The target is a YraN family protein from Marinomonas.

Target sequence: MQRKQAQTNDLPLKKTIGNQAEKLAKLFLENENLTFIENNFLCQFGEIDLIFTDSNSIIFVEVRYRSSKSRGSAAESITLSKQRKVSKSAQYWLKKQQLELSPIRFDAILFDGEVSINNLNWIKAIF

Starting antibody Fv (heavy chain H: and light chain L:, each numbered sequentially; target residues have no prefix): VH: EVQLQESGAELMKPGASVKISCKATGYKYDSNDVEWIKQRPGHSLEWIGEIASGLGKRYYNEKVKGKVTFTADASSNTAYMQLSSLTSEDSAVYYCAREELDDIYWGQGTTLTVSS VL: DIELTQSPATLSVTPGDSVSLSCRASQSVQNDLHWYQQKSHESPRLLIKYASESASGIPSRFSGSGSGTDFTLSINSVETEDFGVYFCQQDDYEYATFGGGTKLDIK

Co-folded model of the target and the binder:
């Protein structure tokens, strides 16, 4: 459960970078013709960064930022624990929206290095 | 309230395969996930993995890759875990569990004994 | 893997005593640390979730504290039904892991 984590402690710097990453990811996905639904959905199971739809599916998007230099480092930070929390949160969100039968997809927007379009990698159906 | 009923105790020989079931009854679910946990005698609990059948997702602990397979039958609200190529190290109690918003619910456990 | 180290391994007490059980994580798990009780031949029962939140129906004598790497389960005035094994569990990183347990025995 992450009911007050994102905004209560740490600090402005870390929050600011995460907010910039989410904003850029949202703009990028809108430019790719996805329709924004909601951001920062929080429930006792976990948190979902961004929720979009295309013409057919609900797309749950994880936004990650890593300063690591190794290939795929940001993707490796999406552990089984995180995947399971996102999955449970998505199921709960779908139930609240009465969309349980909708096709779904889990995507990631990963930034390796600075938060910029040049460092953005969009991985569809990452899990 | 959630109730999880597991299949009964199993006595198996090395090399065999077994399928343990977990039937859920009694309600609405905040998620459709069924988790599986192993406990060898005198040891702690070990998370095996999870099936989110409503999403078509299966999550396995890397340590059990190739040993364990999850399936489910939505019409009967039953999840299954199959263990293959059994060894004495597979002798344990196996629990299923389901996390809801307010609590986590556990099956009664299935005792698996693998003896030569 | 995140390792959870529980201490002591066994704690012998008289009913009425107050006790503290320790769980230490090898790296921060933030507040994603939970406590279970397991009595002989029973399934685990959730006591405390997210370090300090009491699960439904848990007596108020059970409480949890801590964050990051150091966590404590406190039992004020142990009752005879409290004897059993207590496990901590994290699910913040990689996959869920459990501590080795603390056995609470009657002295």
């Amino acid at each position: 459960m992450q009911r007050k984590q994102a905004q209560t402690n740490d600090l402005p710097l870390k929050k600011t970078i995460g907010n910039q990453a989410e904003k850029l990811a949202k703009l990028f996905l809108e430019n790719e013709n996805l329709t924004f639904i909601e951001n920062n959905f929080l429930c006792q199971f976990g948190e979902i960064d961004l929720i979009f739809t295309d013409s057919n599916s609900i797309i749950f998007v994880e936004v990650r930022y890593r300063s690591s230099k190794s290939r795929g480092s940001a993707a490796e930070s999406i552990t089984l624990s995180k995947q399971r929390k996102v999955s449970k949160s998505a199921q709960y969100w779908l139930k609240k929206q009465q969309l349980e039968l909708s096709p779904i997809r889990f995507d990631a927007i990963l930034f390796d290095g600075e938060v910029s379009i040049n460092n953005l990698n969009w991985i569809k159906a990452i899990f | 309230e959630v109730q999880l009923q597991e299949s009964g105790a199993e006595l198996m020989k090395p090399g065999a395969s077994v399928k343990i079931s977990c039937k859920a009854t009694g309600y609405k679910y905040d998620s459709n996930d069924v988790e599986w946990i192993k406990q060898r005698p005198g040891h702690s609990l070990e998370w095996i993995g999870e099936i989110a059948s409503g999403l078509g997702k299966r999550y396995y602990n890397e340590k059990v890759k190739g040993k364990v397979t999850f399936t489910a039958d939505a019409s009967s609200n039953t999840a299954y875990m199959q263990l293959s190529s059994l060894t004495s190290e597979d002798s344990a109690v196996y629990y299923c569990a389901r996390e809801e918003l307010d609590d986590i619910y556990w099956g009664q456990g299935t005792t698996l004994t693998v003896s030569s | 893997d995140i390792e959870l180290t529980q201490s002591p391994a066994t704690l012998s007490v008289t009913p009425g005593d107050s006790v503290s059980l320790s769980c230490r994580a090898s790296q921060s798990v933030q507040n994603d640390l939970h406590w279970y009780q397991q009595k002989s031949h029973e399934s685990p029962r959730l006591l405390i979730k997210y370090a300090s939140e009491s699960a439904s129906g848990i007596p108020s004598r059970f409480s949890g504290s801590g964050s990051g790497t150091d966590f404590t389960l406190s039992i004020n005035s142990v009752e005879t039904e409290d004897f059993g094994v207590y496990f901590c569990q994290q699910d913040d990183y990689e996959y869920a892991t459990f501590g080795g347990g603390t056995k609470l025995d009657i002295k």

All structures and outcomes here are computed predictions, not measurements.

## Mutant 1

The mutations are D to E at position H:33 and Y to W at L:93. H:D33 touches K88 and hydrogen-bonds to Q91; L:Y93 rests on T79. True or false: predicted binding is weaker than for the baseline, the best design so far.

Prediction: True, far weaker. No reliable pose emerges; either larger side chain may crowd the interface.

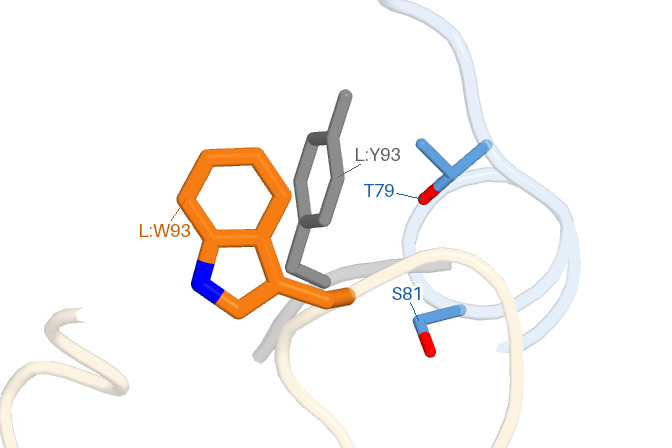
Y to W at L:93 near T79 and S81, overlaid on the baseline pose (old side chain gray, new orange, target blue). Each close-up shows one of several predicted models, with close polar atoms joined by dashes; the text goes by what most predictions agree on, which may be fewer bonds.

## Mutant 2

Y to I at L:50 removes a hydrogen bond to Q44's backbone, and A to W at L:96 replaces a residue grazing S81 and R84. Is predicted affinity lost?

Prediction: Yes, much of it. The pose is uncertain, perhaps because tryptophan cannot fit.

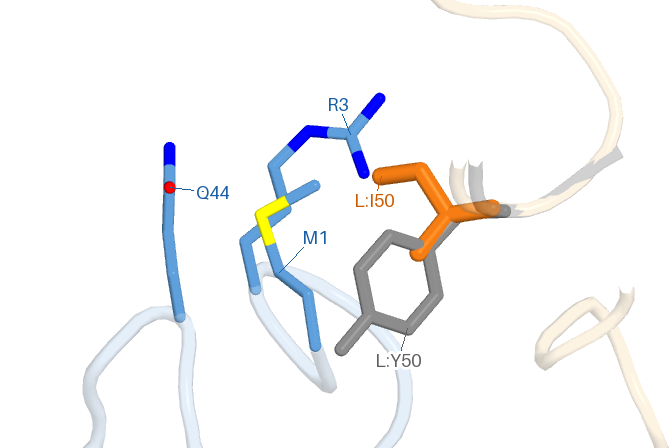
Y to I at L:50 near R3 and Q44, overlaid on the baseline pose.

## Mutant 3

L to I at H:55 joins D to E at L:32. H:L55 lies against S87, Q91, I104 and F106; L:D32 pairs with K85. True or false: the modelled binder no longer binds as well.

Prediction: False; it binds about as well. Both conservative replacements keep those partners, and L:E32 also reaches R3.

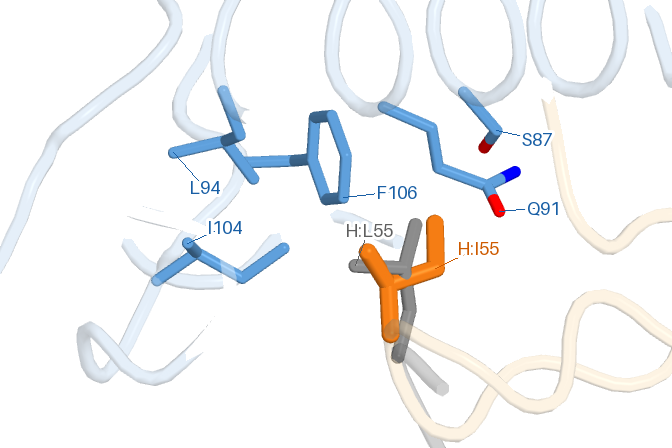
L to I at H:55, with S87, Q91, I104 and F106.

## Mutant 4

E to D at H:50 shortens an acid bridging R84 and K88, while E to H at L:94 changes a residue hydrogen-bonded to the T79–S81 loop. Would this disrupt modelled binding?

Prediction: Yes, plainly. No dependable pose forms; aspartate may fall short of the two basic residues.

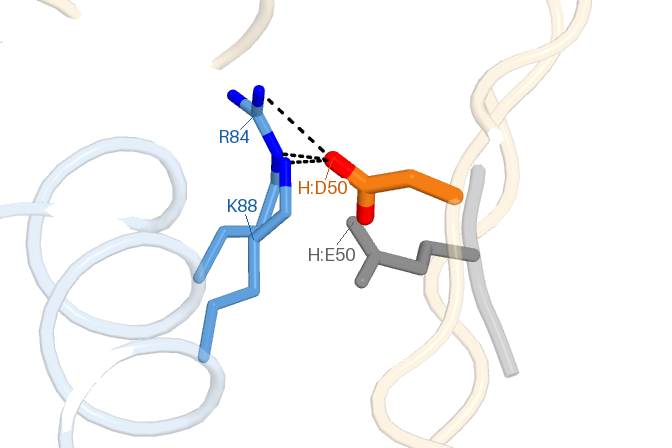
E to D at H:50, with R84 and K88.

## Mutant 5

The mutation is A to L at H:52, where alanine only brushes Q91. True or false: predicted binding weakens.

Prediction: False; it tightens, giving a new baseline. H:L52 nestles against S87 and K88, and filling this space apparently outweighs lost CDR-H1 contacts with F45, Q91 and K95.

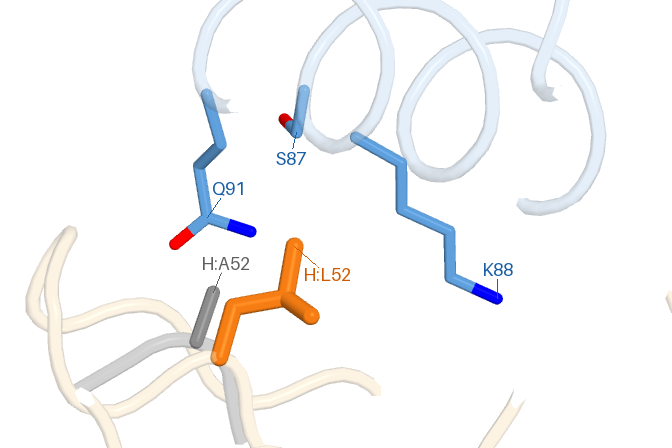
A to L at H:52, with S87, K88 and Q91.

## Mutant 6

L to V at H:55 comes with K to W at H:57. H:L55 touches S87 and Q91; H:K57 lies on F106 and hydrogen-bonds to F127's backbone. Does predicted affinity fall?

Prediction: Yes, sharply. Without a trustworthy pose, valine's short reach and tryptophan's bulk are both suspects.

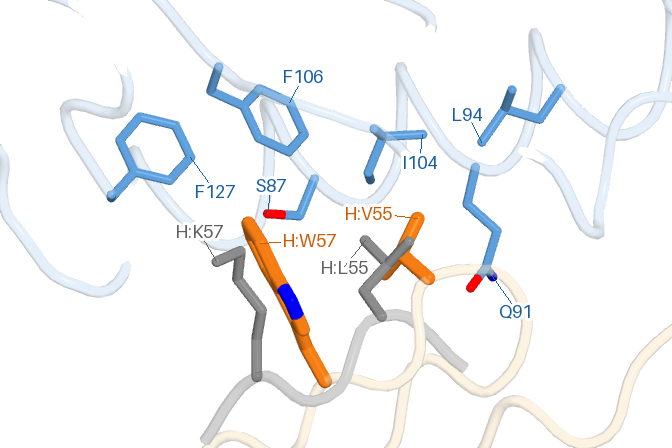
L to V at H:55 and K to W at H:57, with S87, Q91, F106 and F127.

## Mutant 7

The mutations are S to Y at H:31, which skims Q91, and E to D at L:94, which makes backbone hydrogen bonds along T79–S81. True or false: modelled binding falls below the baseline's.

Prediction: False; it improves, and both mutations are kept. H:Y31 spreads over F45, Q91 and Y92, while L:D94 touches L80 and hydrogen-bonds to its backbone. Either could explain the gain.

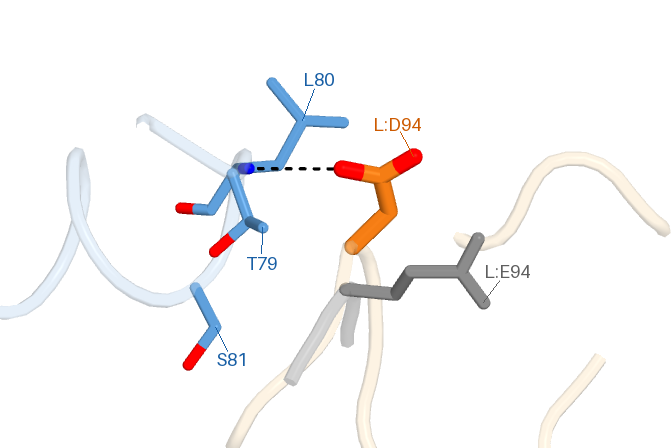
E to D at L:94, with T79, L80 and S81.

## Mutant 8

K to L at H:57 alters a contact with S87 and F106, and D to E at L:94 restores glutamate where aspartate holds L80. Would predicted binding be disrupted?

Prediction: Yes, it weakens. H:L57 scarcely reaches S87, and L:E94 returns to backbone bonding. Both lysine's length and aspartate's compact fit may matter.

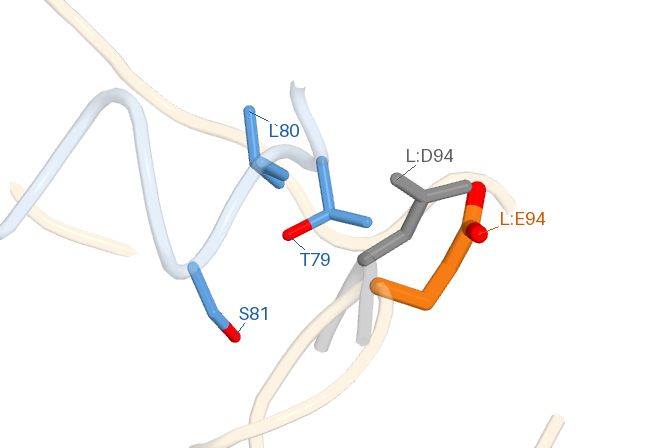
D to E at L:94, with T79, L80 and S81.

## Mutant 9

L to G at H:101 removes a side chain lying on Q44, F45 and Y92; E to Q at L:53 changes one with no lasting contact. True or false: predicted binding loosens.

Prediction: False; it is roughly equal, so the baseline stands. H:G101 just grazes Q44, while L:Q53 hydrogen-bonds to R3's backbone, possibly compensating.

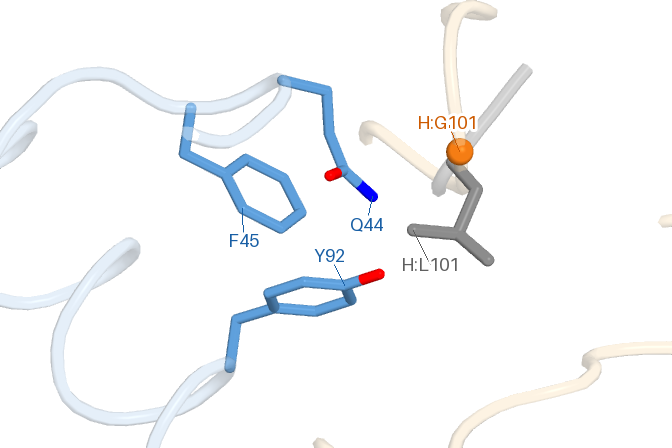
L to G at H:101, with Q44, F45 and Y92.

## Mutant 10

D to I at H:33 removes a hydrogen bond to Q91, and L to I at H:55 reshapes the contact with S87 and Q91. Is affinity predicted to drop?

Prediction: No, it rises, and this becomes the baseline. H:I33 meets F45 and K88; H:I55 adds I104, F106 and a backbone bond to Q91. Since H:I55 appeared in the neutral mutant 3, nonpolar packing at H:33 is the likelier cause, though the background differs.

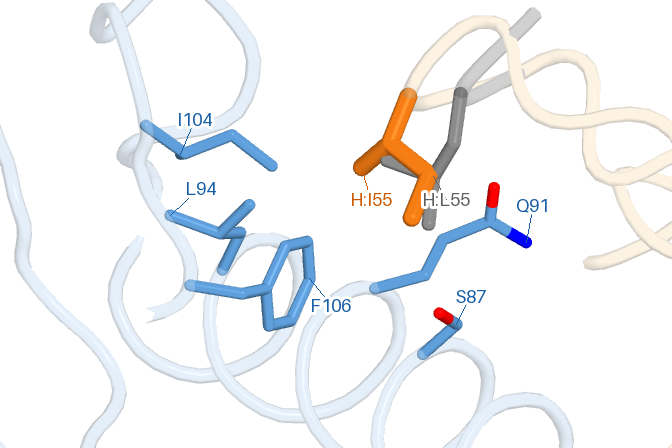
L to I at H:55, with S87, Q91, I104 and F106.

## Mutant 11

E to I at H:99 accompanies Y to G at L:93. H:E99 touches F45 and pairs with K88; L:Y93 now hardly meets S81. True or false: modelled binding suffers.

Prediction: False; it improves, and both mutations carry forward. H:I99 stays on F45, L:D91 picks up K88, and L:G93's backbone hydrogen-bonds to R84. Isoleucine probably suits the aromatic ring, and glycine may let its loop settle.

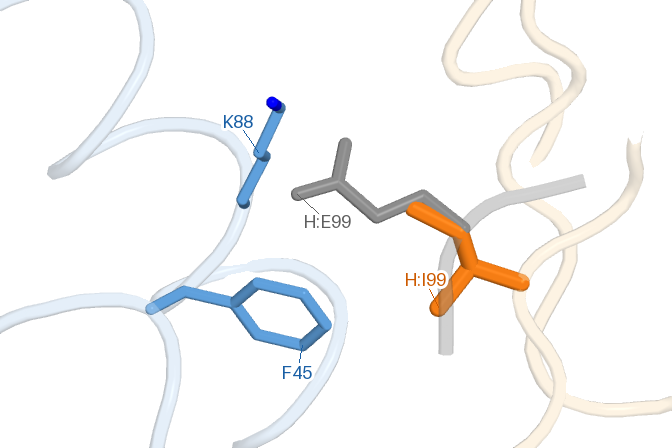
E to I at H:99, with F45 and K88.

## Mutant 12

L to Q at H:52 changes a contact with S87 and K88. Y to A at H:59 removes a ring covering L80, R84 and S87. Would this disturb predicted binding?

Prediction: Yes, it weakens and the pose shifts. H:Q52 hydrogen-bonds to S87, but H:A59 barely reaches L80. One polar bond seemingly cannot replace so much packing.

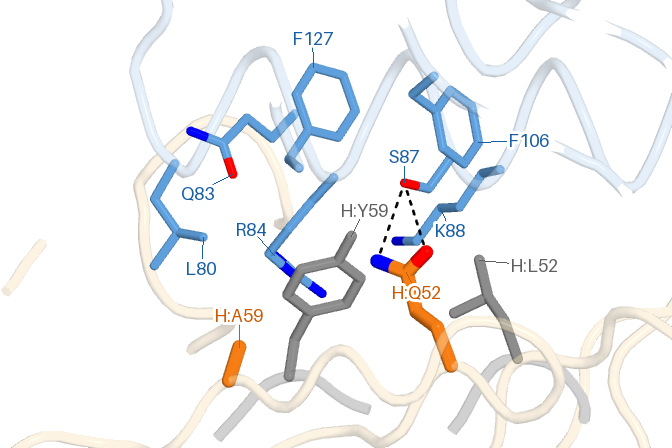
L to Q at H:52 and Y to A at H:59, with L80, R84, S87 and K88.

## Mutant 13

E to Y at H:50 replaces the acid bridging R84 and K88, and S to T at H:53 enlarges a residue brushing Q91. True or false: predicted binding is weaker.

Prediction: True, far weaker. H:T53 still only brushes Q91. H:Y50 lies against both basic residues but cannot balance their charge, the likely problem.

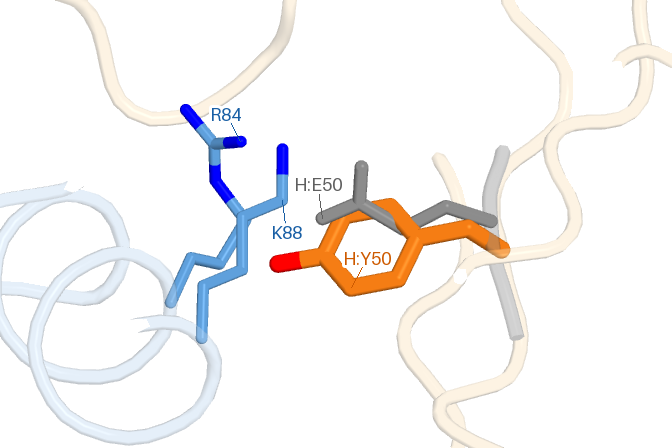
E to Y at H:50, with R84 and K88.

## Mutant 14

Y to H at H:31 changes a ring resting on F45, Y92 and K95; D to Y at H:102 changes a residue grazing Q44. Is modelled affinity lost?

Prediction: No, it is about the same, and the baseline stays. Neither new residue holds a contact, so the contacts leave this tolerance unexplained.

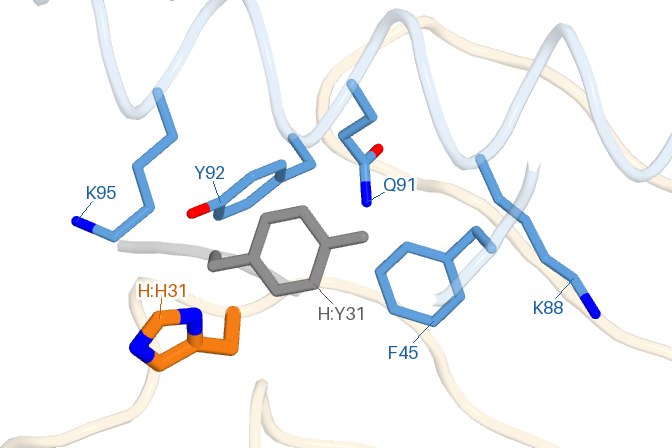
Y to H at H:31, with F45, Y92 and K95.

## Mutant 15

G to T at H:54 joins Y to L at L:50. H:G54's backbone bonds to Q91; L:Y50 touches R3 and hydrogen-bonds to Q44. True or false: predicted binding declines.

Prediction: False; it is much the same, leaving the baseline unchanged. H:T54 keeps the bond and adds packing on Q91 and E100, while L:L50 only rests on Q44. Gain and loss may cancel.

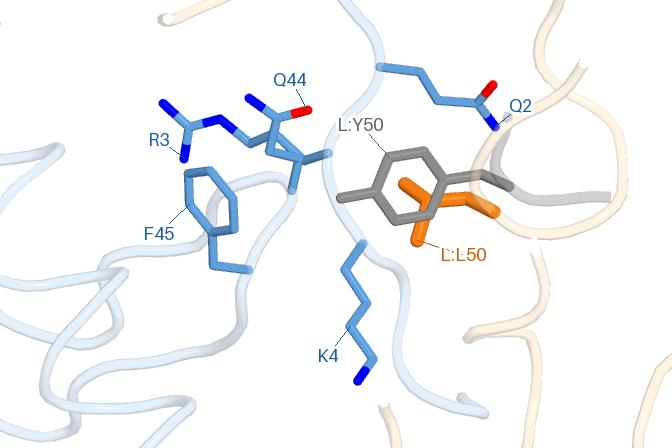
Y to L at L:50, with R3 and Q44.

## Mutant 16

E to S at H:50 and D to N at L:92 remove acids paired with R84 and K88, and with K85, respectively. Would modelled binding be disrupted?

Prediction: Yes, severely. H:S50 loses contact, L:N92 keeps only a backbone bond to S81, and L:D91 releases K88. Unpaired positive charge is the probable cost.

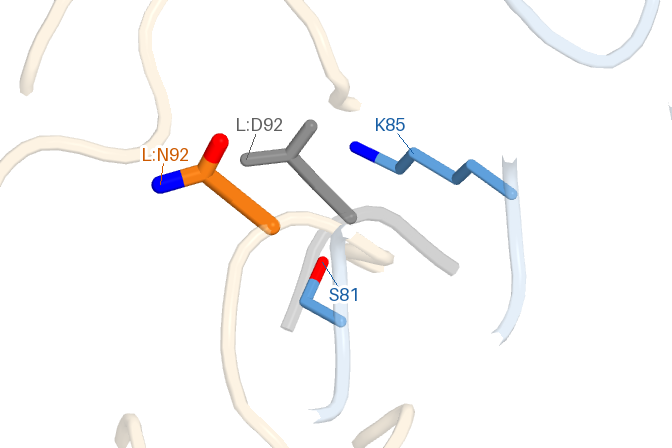
D to N at L:92, with S81 and K85.

## What the target wants

Mutant 11 is the best design, with a confident modelled interface and predicted binding far better than at the start.

Final sequence: VH: EVQLQESGAELMKPGASVKISCKATGYKYDYNIVEWIKQRPGHSLEWIGEILSGIGKRYYNEKVKGKVTFTADASSNTAYMQLSSLTSEDSAVYYCARIELDDIYWGQGTTLTVSS VL: DIELTQSPATLSVTPGDSVSLSCRASQSVQNDLHWYQQKSHESPRLLIKYASESASGIPSRFSGSGSGTDFTLSINSVETEDFGVYFCQQDDGDYATFGGGTKLDIK

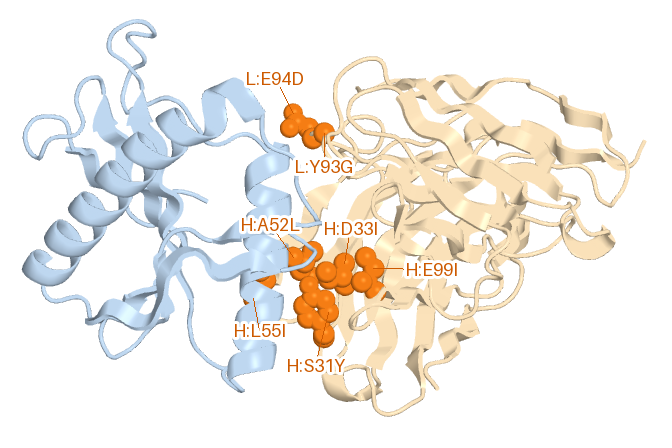
The final complex, target pale blue and binder pale orange, with changed side chains as orange spheres.

The predictions favor acids facing the target helix's R84, K85 and K88: H:E35, H:E50, L:D91 and L:D92. Every mutant replacing H:E50 fares worse, even with aspartate, though each carries a second mutation.

Around these charges they favor nonpolar packing: H:I33 and H:I99 on F45, H:L52 and H:I55 along S87, and H:Y59 over L80 and R84. H:L52 is the only gain isolated by a single mutation. Long H:K57 appears to suit F106, and compact L:G93 and L:D94 the stretch from L80 to R84.

H:31, H:101 and L:50 seem more forgiving. The predictions argue against stripping the central acids or the packing at H:52 and H:59, and against tryptophan at H:57, L:93 or L:96, although each was tried only alongside another mutation.